Client: My target is the fructose-like phosphotransferase system subunit EIIA from Lactobacillaceae, or possibly one domain of it: MTLFDKNHLIMNLDATNQDEVMGDLAQLAYDQGITTDKDQLKKDLLDREKESTTGFGNGVSIPHTKSDVVEEASVFFARGKNDVEWNSLDSKPVNTWVSLMIPTDQSDVHLKLLAQLSRQLMHQDFIDILKNGDEEQVYEAISNIVNV

The starting design is an antibody Fv: VH: DVQLQESGPSLVKPSQTLSLTCSVTGDSVTSDYYSWIRKFPGNRLEYMGYVDSGGKATYNPSLKSRISITRDTSKNQYYLDLNSVTTEDTATYYCANDYDGYWGQGTLVTVSA VL: DIVLTQSPATLSVTPGNSVSLSCRASQSIMKLLHWYQQKSHESPRLLIKFTSMLASGIPSRFSGSGSGTDFTLSINSVETEDFGMYFCQQAMGDIFTFGGGTKLEIK

Predicted complex (target, then binder):
């Protein structure tokens, strides 16, 4: 099973605010055939973010949602040119995103992936790869977590 | 069906190294995070550390420089070394995988002069 | 460290009655909590993963609920094979921690 492939990465995202980031993530999901309703997916990502921040620190955020418009469980990566305000727990902006988009009926997949990603974000070497690694390094690091 | 089995000595003297082996069958030792957990007299459980799918080990800070977890993928085994043991390390030691939740039967290790 | 506090320490019940066991976390762990059963001289057995999802082979009389810091394991119509120790485990931290356990015993 492949939740994350090489077409799921944006290495130099232009977005300057949260709304644009969520829009670009939803657009990537649409381009990859993961959703046919990118506007609803964007809304679902933003609605989840209102419950509590996904910006856990060190410039990294995990925007995630369970959504009726997601056809297959998928993981996406974006690294931005700009620092974006995310109300992170450490009060610092975010420029790196690992996004998890899960069909509503796959709660076990959602929770396992969220647990694994959150756990790896406690390791500085993983964070360094996400923030500074090249495309292949990032692809391998995330694949080792989610494509097992 | 996944099975985990601990093996090693049941008695270790203070100041020595406790060394245990976990043999995994029914799945690859690389398919999950594999951990060591111990249960003290009085039923308190302590998560000691794990080796991730890529082979990197992470340890409970309470055990810091005394613990080493390694693996051998060709044997489908992983190992615990706990250095400089004291009687307070007497416990039942379990190997387990973190996300599938399979545990071995446990092996009682007594640290006594 | 994320501390898990289980209550009660011991729960006496007549088979056929229902019970609820509590696990409280010292900080939010979202839904990243597992429940285990351990009978004497046996390995721990996973009952519930991620707060509410039954593990494979676990009877439907077991259920879990909660979120954040307050979690509950419920057993409807307790059977004689259900007596034993129950403990919760958080899976949010890099190092997992466990509750002190609840002993379920026959009344």
């Amino acid at each position: 099973m492949t939740l994350f492939d090489k077409n799921h990465l944006i290495m130099n995202l232009d977005a300057t605010n949260q709304d644009e980031v969520m829009g670009d993530l939803a657009q990537l999901a649409y381009d990859q055939g993961i959703t046919t309703d990118k506007d609803q997916l964007k809304k679902d990502l933003l609605d989840r973010e209102k419950e509590s921040t996904t910006g856990f620190g060190n410039g990294v955020s995990i925007p995630h949602t369970k959504s009726d418009v997601v056809e297959e469980a998928s993981v996406f990566f974006a690294r931005g040119k700009n620092d974006v305000e995310w109300n992170s727990l450490d009060s610092k902006p975010v420029n790196t995103w690992v996004s998890l988009m899960i069909p509503t009926d796959q709660s076990d997949v959602h929770l396992k992936l969220l647990a694994q990603l959150s756990r790896q974000l406690m390791h500085q070497d993983f964070i360094d790869i996400l923030k500074n690694g090249d495309e292949e390094q990032v692809y391998e690091a995330i694949s080792n977590i989610v494509n097992v | 069906d996944v099975q985990l089995q601990e093996s090693g000595p049941s008695l270790v003297k203070p100041s020595q190294t406790l060394s245990l082996t976990c043999s995994v069958t029914g799945d690859s030792v690389t398919s999950d995070y594999y951990s060591w957990i111990r249960k003290f007299p009085g039923n308190r459980l302590e998560y000691m550390g794990y080796v991730d799918s890529g082979g990197k080990a992470t340890y409970n800070p309470s055990l810091k420089s005394r613990i080493s977890i390694t693996r051998d993928t060709s044997k489908n085994q992983y190992y615990l070394d706990l250095n400089s043991v004291t009687t307070e390390d007497t416990a039942t030691y379990y190997c387990a995988n973190d996300y599938d939740g399979y545990w071995g039967q446990g092996t009682l290790v007594t640290v006594s002069a | 460290d994320i501390v898990l506090t289980q209550s009660p320490a011991t729960l006496s019940v007549t088979p056929g009655n229902s019970v609820s066991l509590s696990c409280r976390a010292s900080q939010s762990i979202m839904k990243l909590l597992h429940w285990y059963q351990q009978k004497s001289h046996e390995s721990p057995r996973l009952l519930i993963k991620f707060t509410s999802m039954l593990a494979s082979g676990i009877p439907s009389r077991f259920s879990g609920s909660g979120s954040g810091t307050d979690f509950t394991l419920s057993i409807n119509s307790v059977e004689t094979e259900d007596f034993g120790m129950y403990f919760c485990q958080q899976a949010m931290g890099d190092i997992f921690t466990f509750g002190g356990g609840t002993k379920l015993e026959i009344k």

How does it sit?

Consultant: Every structure and binding effect here is computed, not measured. H: and L: mark the binder's heavy and light chains, each numbered sequentially, and unprefixed residues are the target's.

The binder gathers around Arg119, on a helix. H:Asp98 and L:Asp94 form salt bridges with it, H:Tyr47 and H:Tyr99 hydrogen-bond to it, and H:Tyr33, H:Tyr50 and L:Phe96 lie against it. Elsewhere, L:Phe50 and L:Met53 cover Leu111, while H:Lys56 pairs with Asp125. This is our baseline until a variant betters it.

Client: Does binding survive valine in place of H:Gly54 intact?

Consultant: Yes, it is predicted to stay intact. The glycine has no steady contact, whereas valine rests on Asn144, and neighbouring H:Ser53 gains a hydrogen bond to that residue's backbone. These additions bring no clear advantage, so the baseline stands.

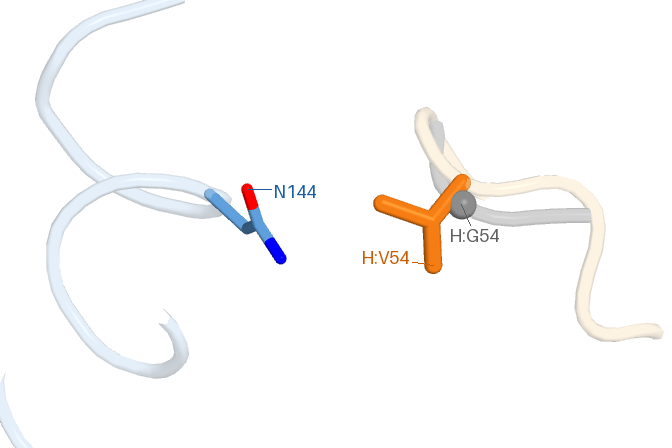
Valine in place of H:Gly54 beside Asn144, with the old residue gray, the new orange and the target blue. These views use one predicted model apiece and draw its polar contacts as dashes; some don't hold up in repeat predictions, and the text doesn't count them.

Client: With arginine in place of H:Tyr33, asparagine in place of L:Asp94 and arginine in place of L:Phe96, is binding stronger or weaker?

Consultant: Far weaker, by prediction, with no reliable pose. All the original residues contact Arg119. Removing an acid and adding positive charges around an arginine plausibly causes repulsion, though no single substitution can be blamed.

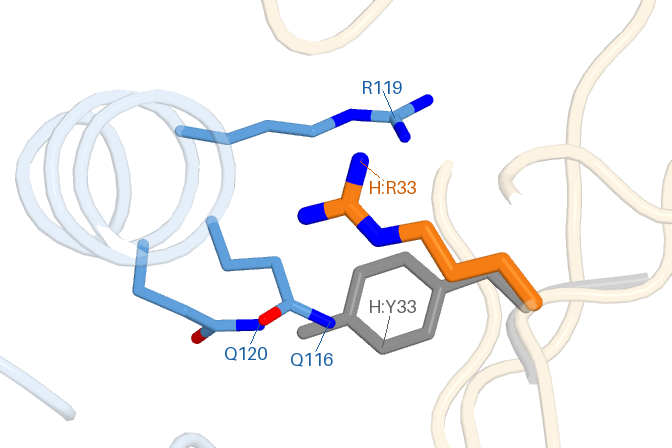
Arginine in place of H:Tyr33, overlaid on the baseline pose near Gln116, Arg119 and Gln120.

Client: Might serine in place of H:Tyr33, tryptophan in place of L:Met30 and glutamate in place of L:Phe50 make binding poorer?

Consultant: No; modelled binding is similar. Serine loses the tyrosine's hydrogen bond to Gln120 and only grazes Arg119. Glutamate keeps the phenylalanine's contact with Leu111, but not Lys112 or Ala115. Meanwhile tryptophan, unlike the unengaged methionine, hydrogen-bonds to the Thr53 backbone and nestles against Thr54, Phe56, Ile62 and Leu114. L:Met92 also reaches Phe56, and L:Lys49 reaches Leu111. Gains may offset losses, and nothing is carried forward.

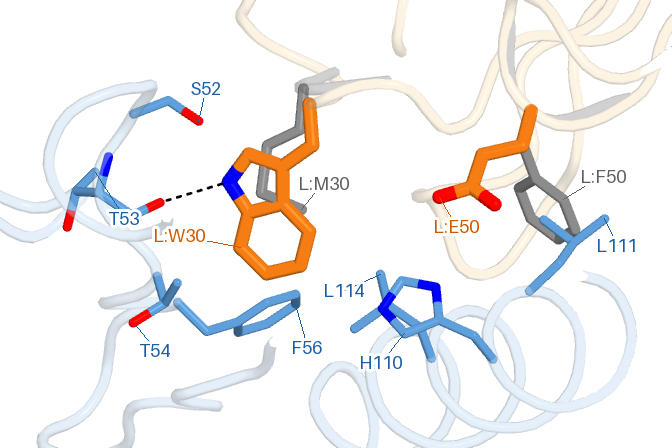
Tryptophan in place of L:Met30 and glutamate in place of L:Phe50 near Thr53, Phe56, Leu111 and Leu114, with the old binder overlaid on the new pose.

Client: Is the interaction likely to be reinforced by valine in place of H:Lys56, glycine in place of H:Tyr99 and glutamine in place of L:Phe50?

Consultant: No, it is predicted to be badly undermined, and no convincing pose emerges. Valine cannot form the salt bridge to Asp125, glycine has no ring to lay against Lys112 and Gln116, and glutamine is a polar cover for Leu111 and Ala115. Together, these losses probably remove too much support.

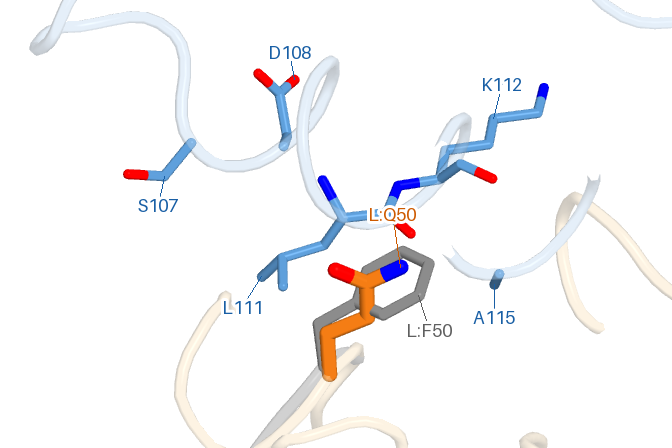
Glutamine in place of L:Phe50, overlaid on the baseline pose near Leu111, Lys112 and Ala115.

Client: Does binding survive arginine in place of H:Tyr50, glycine in place of H:Asp100 and threonine in place of L:Ala91?

Consultant: No, computed binding weakens greatly, leaving the new contacts uncertain. In the baseline, H:Tyr50 flanks Arg119 and hydrogen-bonds to His123, H:Asp100 brushes Lys112, and L:Ala91 has no lasting contact. A positive charge beside Arg119 is my main suspect, but it is not isolated here.

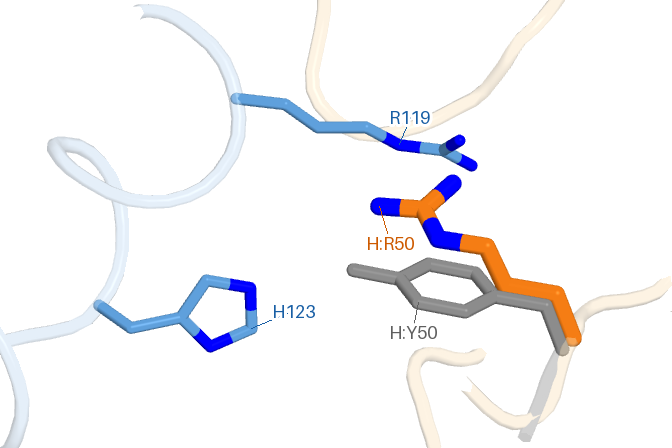
Arginine in place of H:Tyr50, overlaid on the baseline pose near Arg119 and His123.

Client: Which word fits binding with arginine in place of both H:Tyr33 and L:Lys31, and valine in place of L:Leu32: stronger or weaker?

Consultant: Weaker, by a large predicted margin, and the pose is unresolved. L:Lys31 has no steady contact and L:Leu32 only skims Ala115, so suspicion falls on H:Arg33, which replaces a ring against Arg119 with a like charge. Both variants carrying it fare badly, though each has other substitutions.

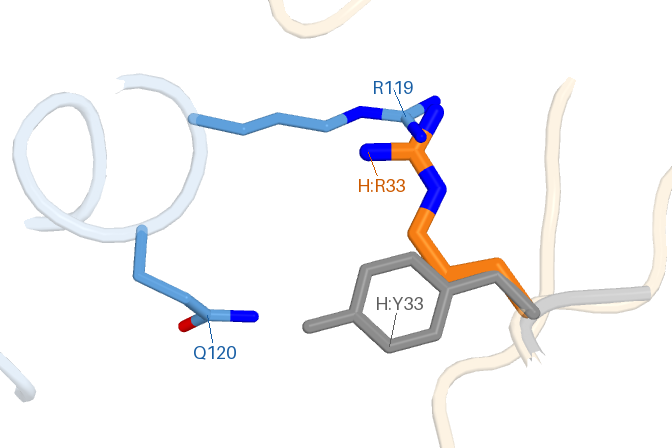
Arginine in place of H:Tyr33, overlaid on the baseline pose near Arg119 and Gln120.

Client: Might the variant with isoleucine in place of H:Val29 bind more poorly?

Consultant: No; similar binding is expected. Neither side chain holds a contact with the target, and the extra carbon appears to be tolerated. The baseline keeps valine.

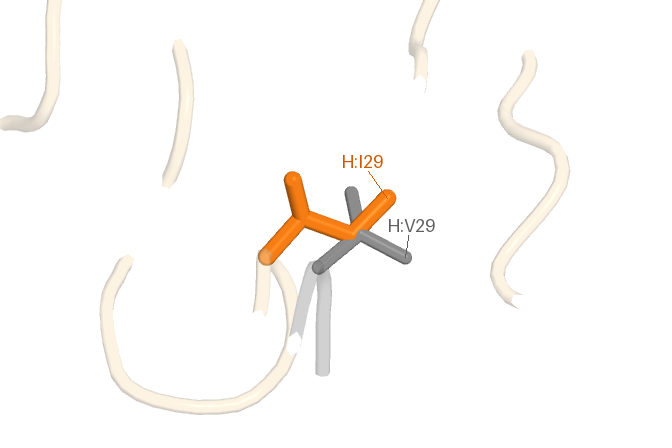
Isoleucine in place of H:Val29, with no target residue close enough to draw.

Client: Would glutamate in place of both L:Phe50 and L:Phe96, with valine in place of L:Gly93, reinforce the interaction?

Consultant: No, the prediction has it severely undermined, without a trustworthy pose. The rings against Leu111 and Arg119 both go, and valine adds bulk where glycine just reaches Arg119 and Met122. L:Glu50 is tolerated in different company earlier, which tentatively points to the other two substitutions. Simply adding an acid near Arg119 guarantees nothing.

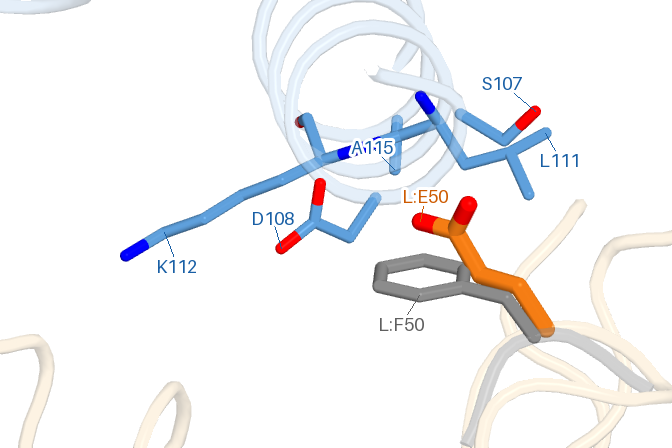
Glutamate in place of L:Phe50, overlaid on the baseline pose near Asp108, Leu111 and Lys112.

Client: Does binding survive glutamine in place of L:Met30 intact?

Consultant: Yes, and it is predicted to improve. Neither residue touches the target steadily, so the contacts do not explain the gain. L:Gln30 joins the baseline.

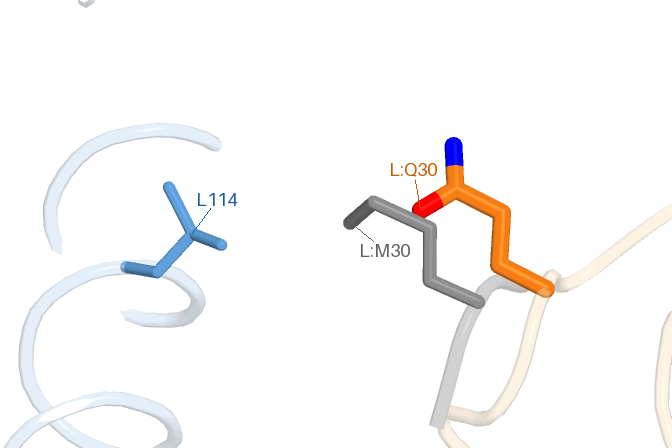
Glutamine in place of L:Met30, near Leu114.

Client: Take tryptophan in place of H:Tyr50, asparagine in place of H:Ser53 and phenylalanine in place of H:Asp100. Stronger or weaker?

Consultant: Much weaker in the prediction, with no dependable pose. In the current baseline, H:Tyr50 lies on Arg119 and hydrogen-bonds to His123, H:Ser53 meets Val148, and H:Asp100 forms a salt bridge with Lys112. Tryptophan lacks the hydroxyl and phenylalanine the charge, so lost polar contacts and crowding could both contribute.

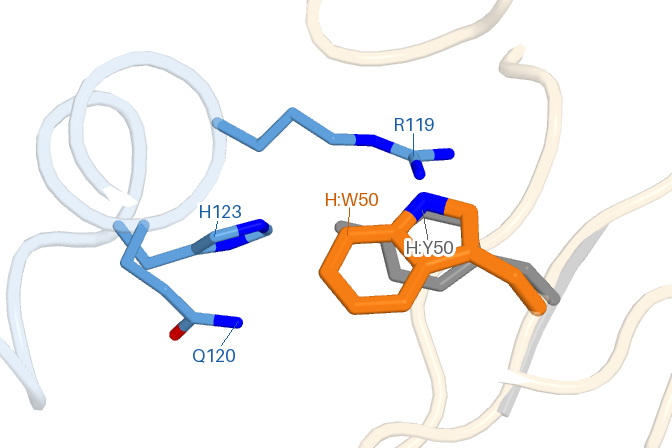
Tryptophan in place of H:Tyr50, near Arg119, Gln120 and His123.

Client: Should I expect poorer binding with isoleucine in place of L:Met53?

Consultant: No; computed binding is about the same. Methionine rests on Asp108, while the shorter, branched isoleucine only brushes Asp108 and Leu111, and L:Phe50 picks up Lys112. Close packing here seems dispensable, but the baseline stays as it is.

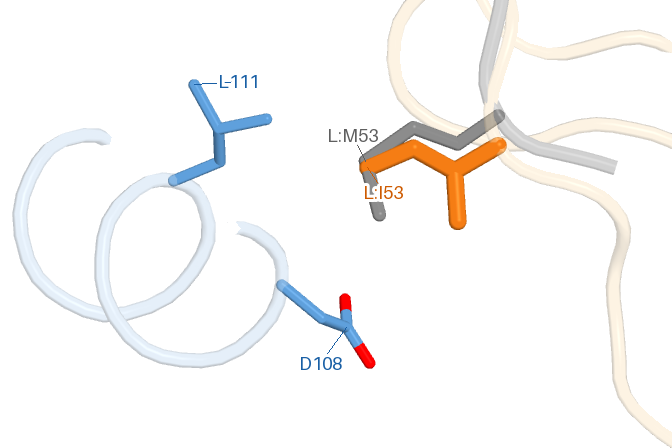
Isoleucine in place of L:Met53, near Asp108 and Leu111.

Client: Is tryptophan in place of H:Asp98 likely to reinforce the interaction?

Consultant: No, it is expected to undermine it drastically, and no credible pose remains. This time a single substitution is responsible. A small acid paired with Arg119 becomes a large neutral ring, so the cause could be the lost salt bridge, the added bulk or both.

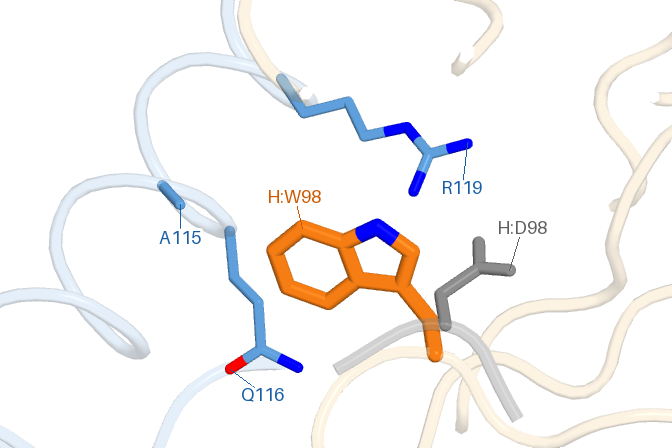
Tryptophan in place of H:Asp98, overlaid on the baseline pose near Ala115, Gln116 and Arg119.

Client: Does binding withstand glycine in place of H:Asp52, valine in place of H:Thr58 and lysine in place of H:Tyr99?

Consultant: No, predicted binding falls steeply, and the binder cannot be placed with confidence. In the baseline, H:Asp52 hydrogen-bonds to Gln120 and H:Thr58 leans on His123. H:Tyr99 spans Lys112, Ala115 and Gln116 and hydrogen-bonds to Arg119. Lysine there would put a positive charge between basic residues, a plausible problem alongside the other losses.

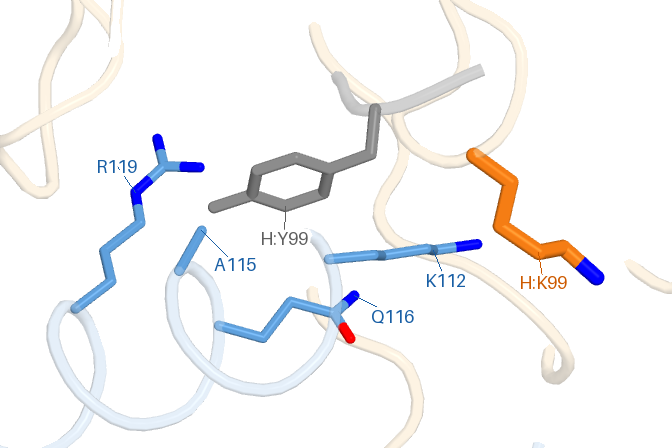
Lysine in place of H:Tyr99, overlaid on the baseline pose near Lys112, Ala115, Gln116 and Arg119.

Client: And serine in place of H:Thr58: stronger or weaker?

Consultant: Neither; the predictions are about equal. Without threonine's methyl group, the residue hardly reaches His123. Elsewhere, H:Lys56 settles against Asp125, L:Phe50 against Lys112 and L:Met53 against Ser107. The methyl seems to matter little, and the baseline is unchanged.

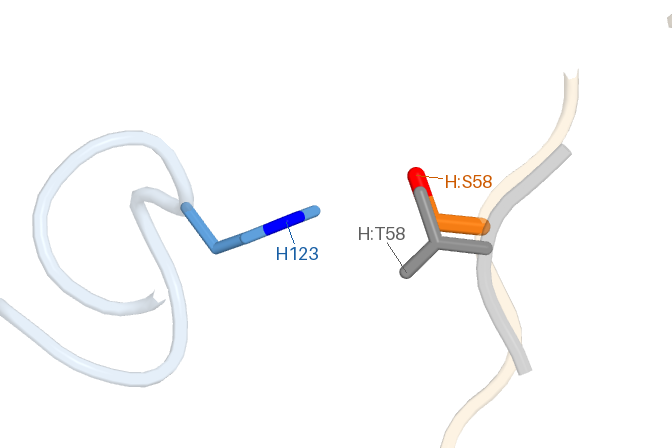
Serine in place of H:Thr58, beside His123.

Client: Might binding suffer with aspartate in place of H:Tyr33, serine in place of H:Thr58 and glycine in place of L:Met92?

Consultant: No; better binding is predicted, and all three enter the baseline. The tyrosine lies against Gln116 and Arg119 and hydrogen-bonds to Gln120, whereas aspartate forms a salt bridge with Arg119. That arginine also gains a hydrogen bond from H:Tyr50 and loses the one from H:Tyr99. H:Ser58 again loosens contact with His123, and L:Gly92 grazes Met122 just as methionine does.

The new charge pair is an appealing explanation, since variants with arginine at H:33 fare badly and the one with serine holds level. Still, the aspartate is never tried alone, and the glycine may contribute.

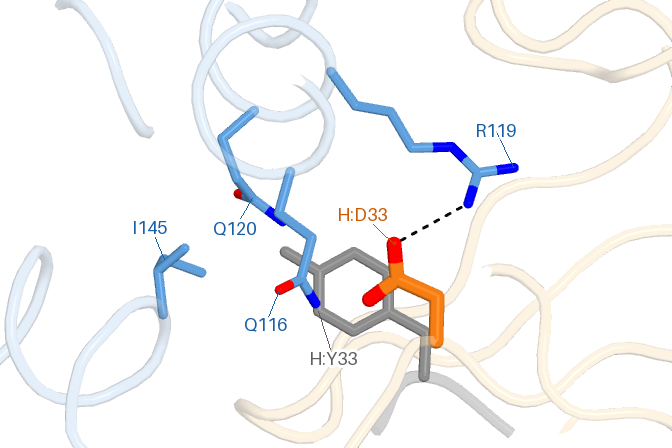
Aspartate in place of H:Tyr33, near Gln116, Arg119, Gln120 and Ile145.

Client: Which design comes out best overall?

Consultant: The one carrying H:Asp33, H:Ser58, L:Gln30 and L:Gly92, which has a confidently modelled interface and is predicted to bind far better than the start: VH: DVQLQESGPSLVKPSQTLSLTCSVTGDSVTSDDYSWIRKFPGNRLEYMGYVDSGGKASYNPSLKSRISITRDTSKNQYYLDLNSVTTEDTATYYCANDYDGYWGQGTLVTVSA VL: DIVLTQSPATLSVTPGNSVSLSCRASQSIQKLLHWYQQKSHESPRLLIKFTSMLASGIPSRFSGSGSGTDFTLSINSVETEDFGMYFCQQAGGDIFTFGGGTKLEIK

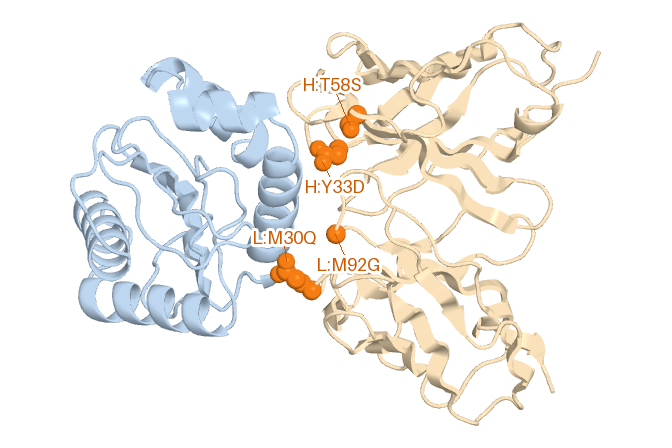
The whole final complex, with the target pale blue, the binder pale orange and side chains that differ from the start as orange spheres.

Client: So what does this target want from a binder?

Consultant: The predictions favor surrounding Arg119 with both acids and rings: aspartates at H:33, H:98 and L:94, tyrosines at H:47 and H:50, and phenylalanine at L:96. Along the helix, H:Tyr99 and L:Phe50 supply aromatic cover around Ala115. Farther out, charges are matched, with H:Asp32 and H:Asp100 meeting Lys112, H:Lys56 meeting Asp125 and L:Lys49 meeting Asp108, while H:Asp52 hydrogen-bonds to Gln120.

They also favor glutamine at L:30, for unclear reasons, and tolerate modest changes at H:29, H:54, H:58 and L:53. They disfavor tryptophan at H:98 and, on the less direct evidence of combined substitutions, losing the rings at H:99 or L:96 or bringing positive charge next to Arg119.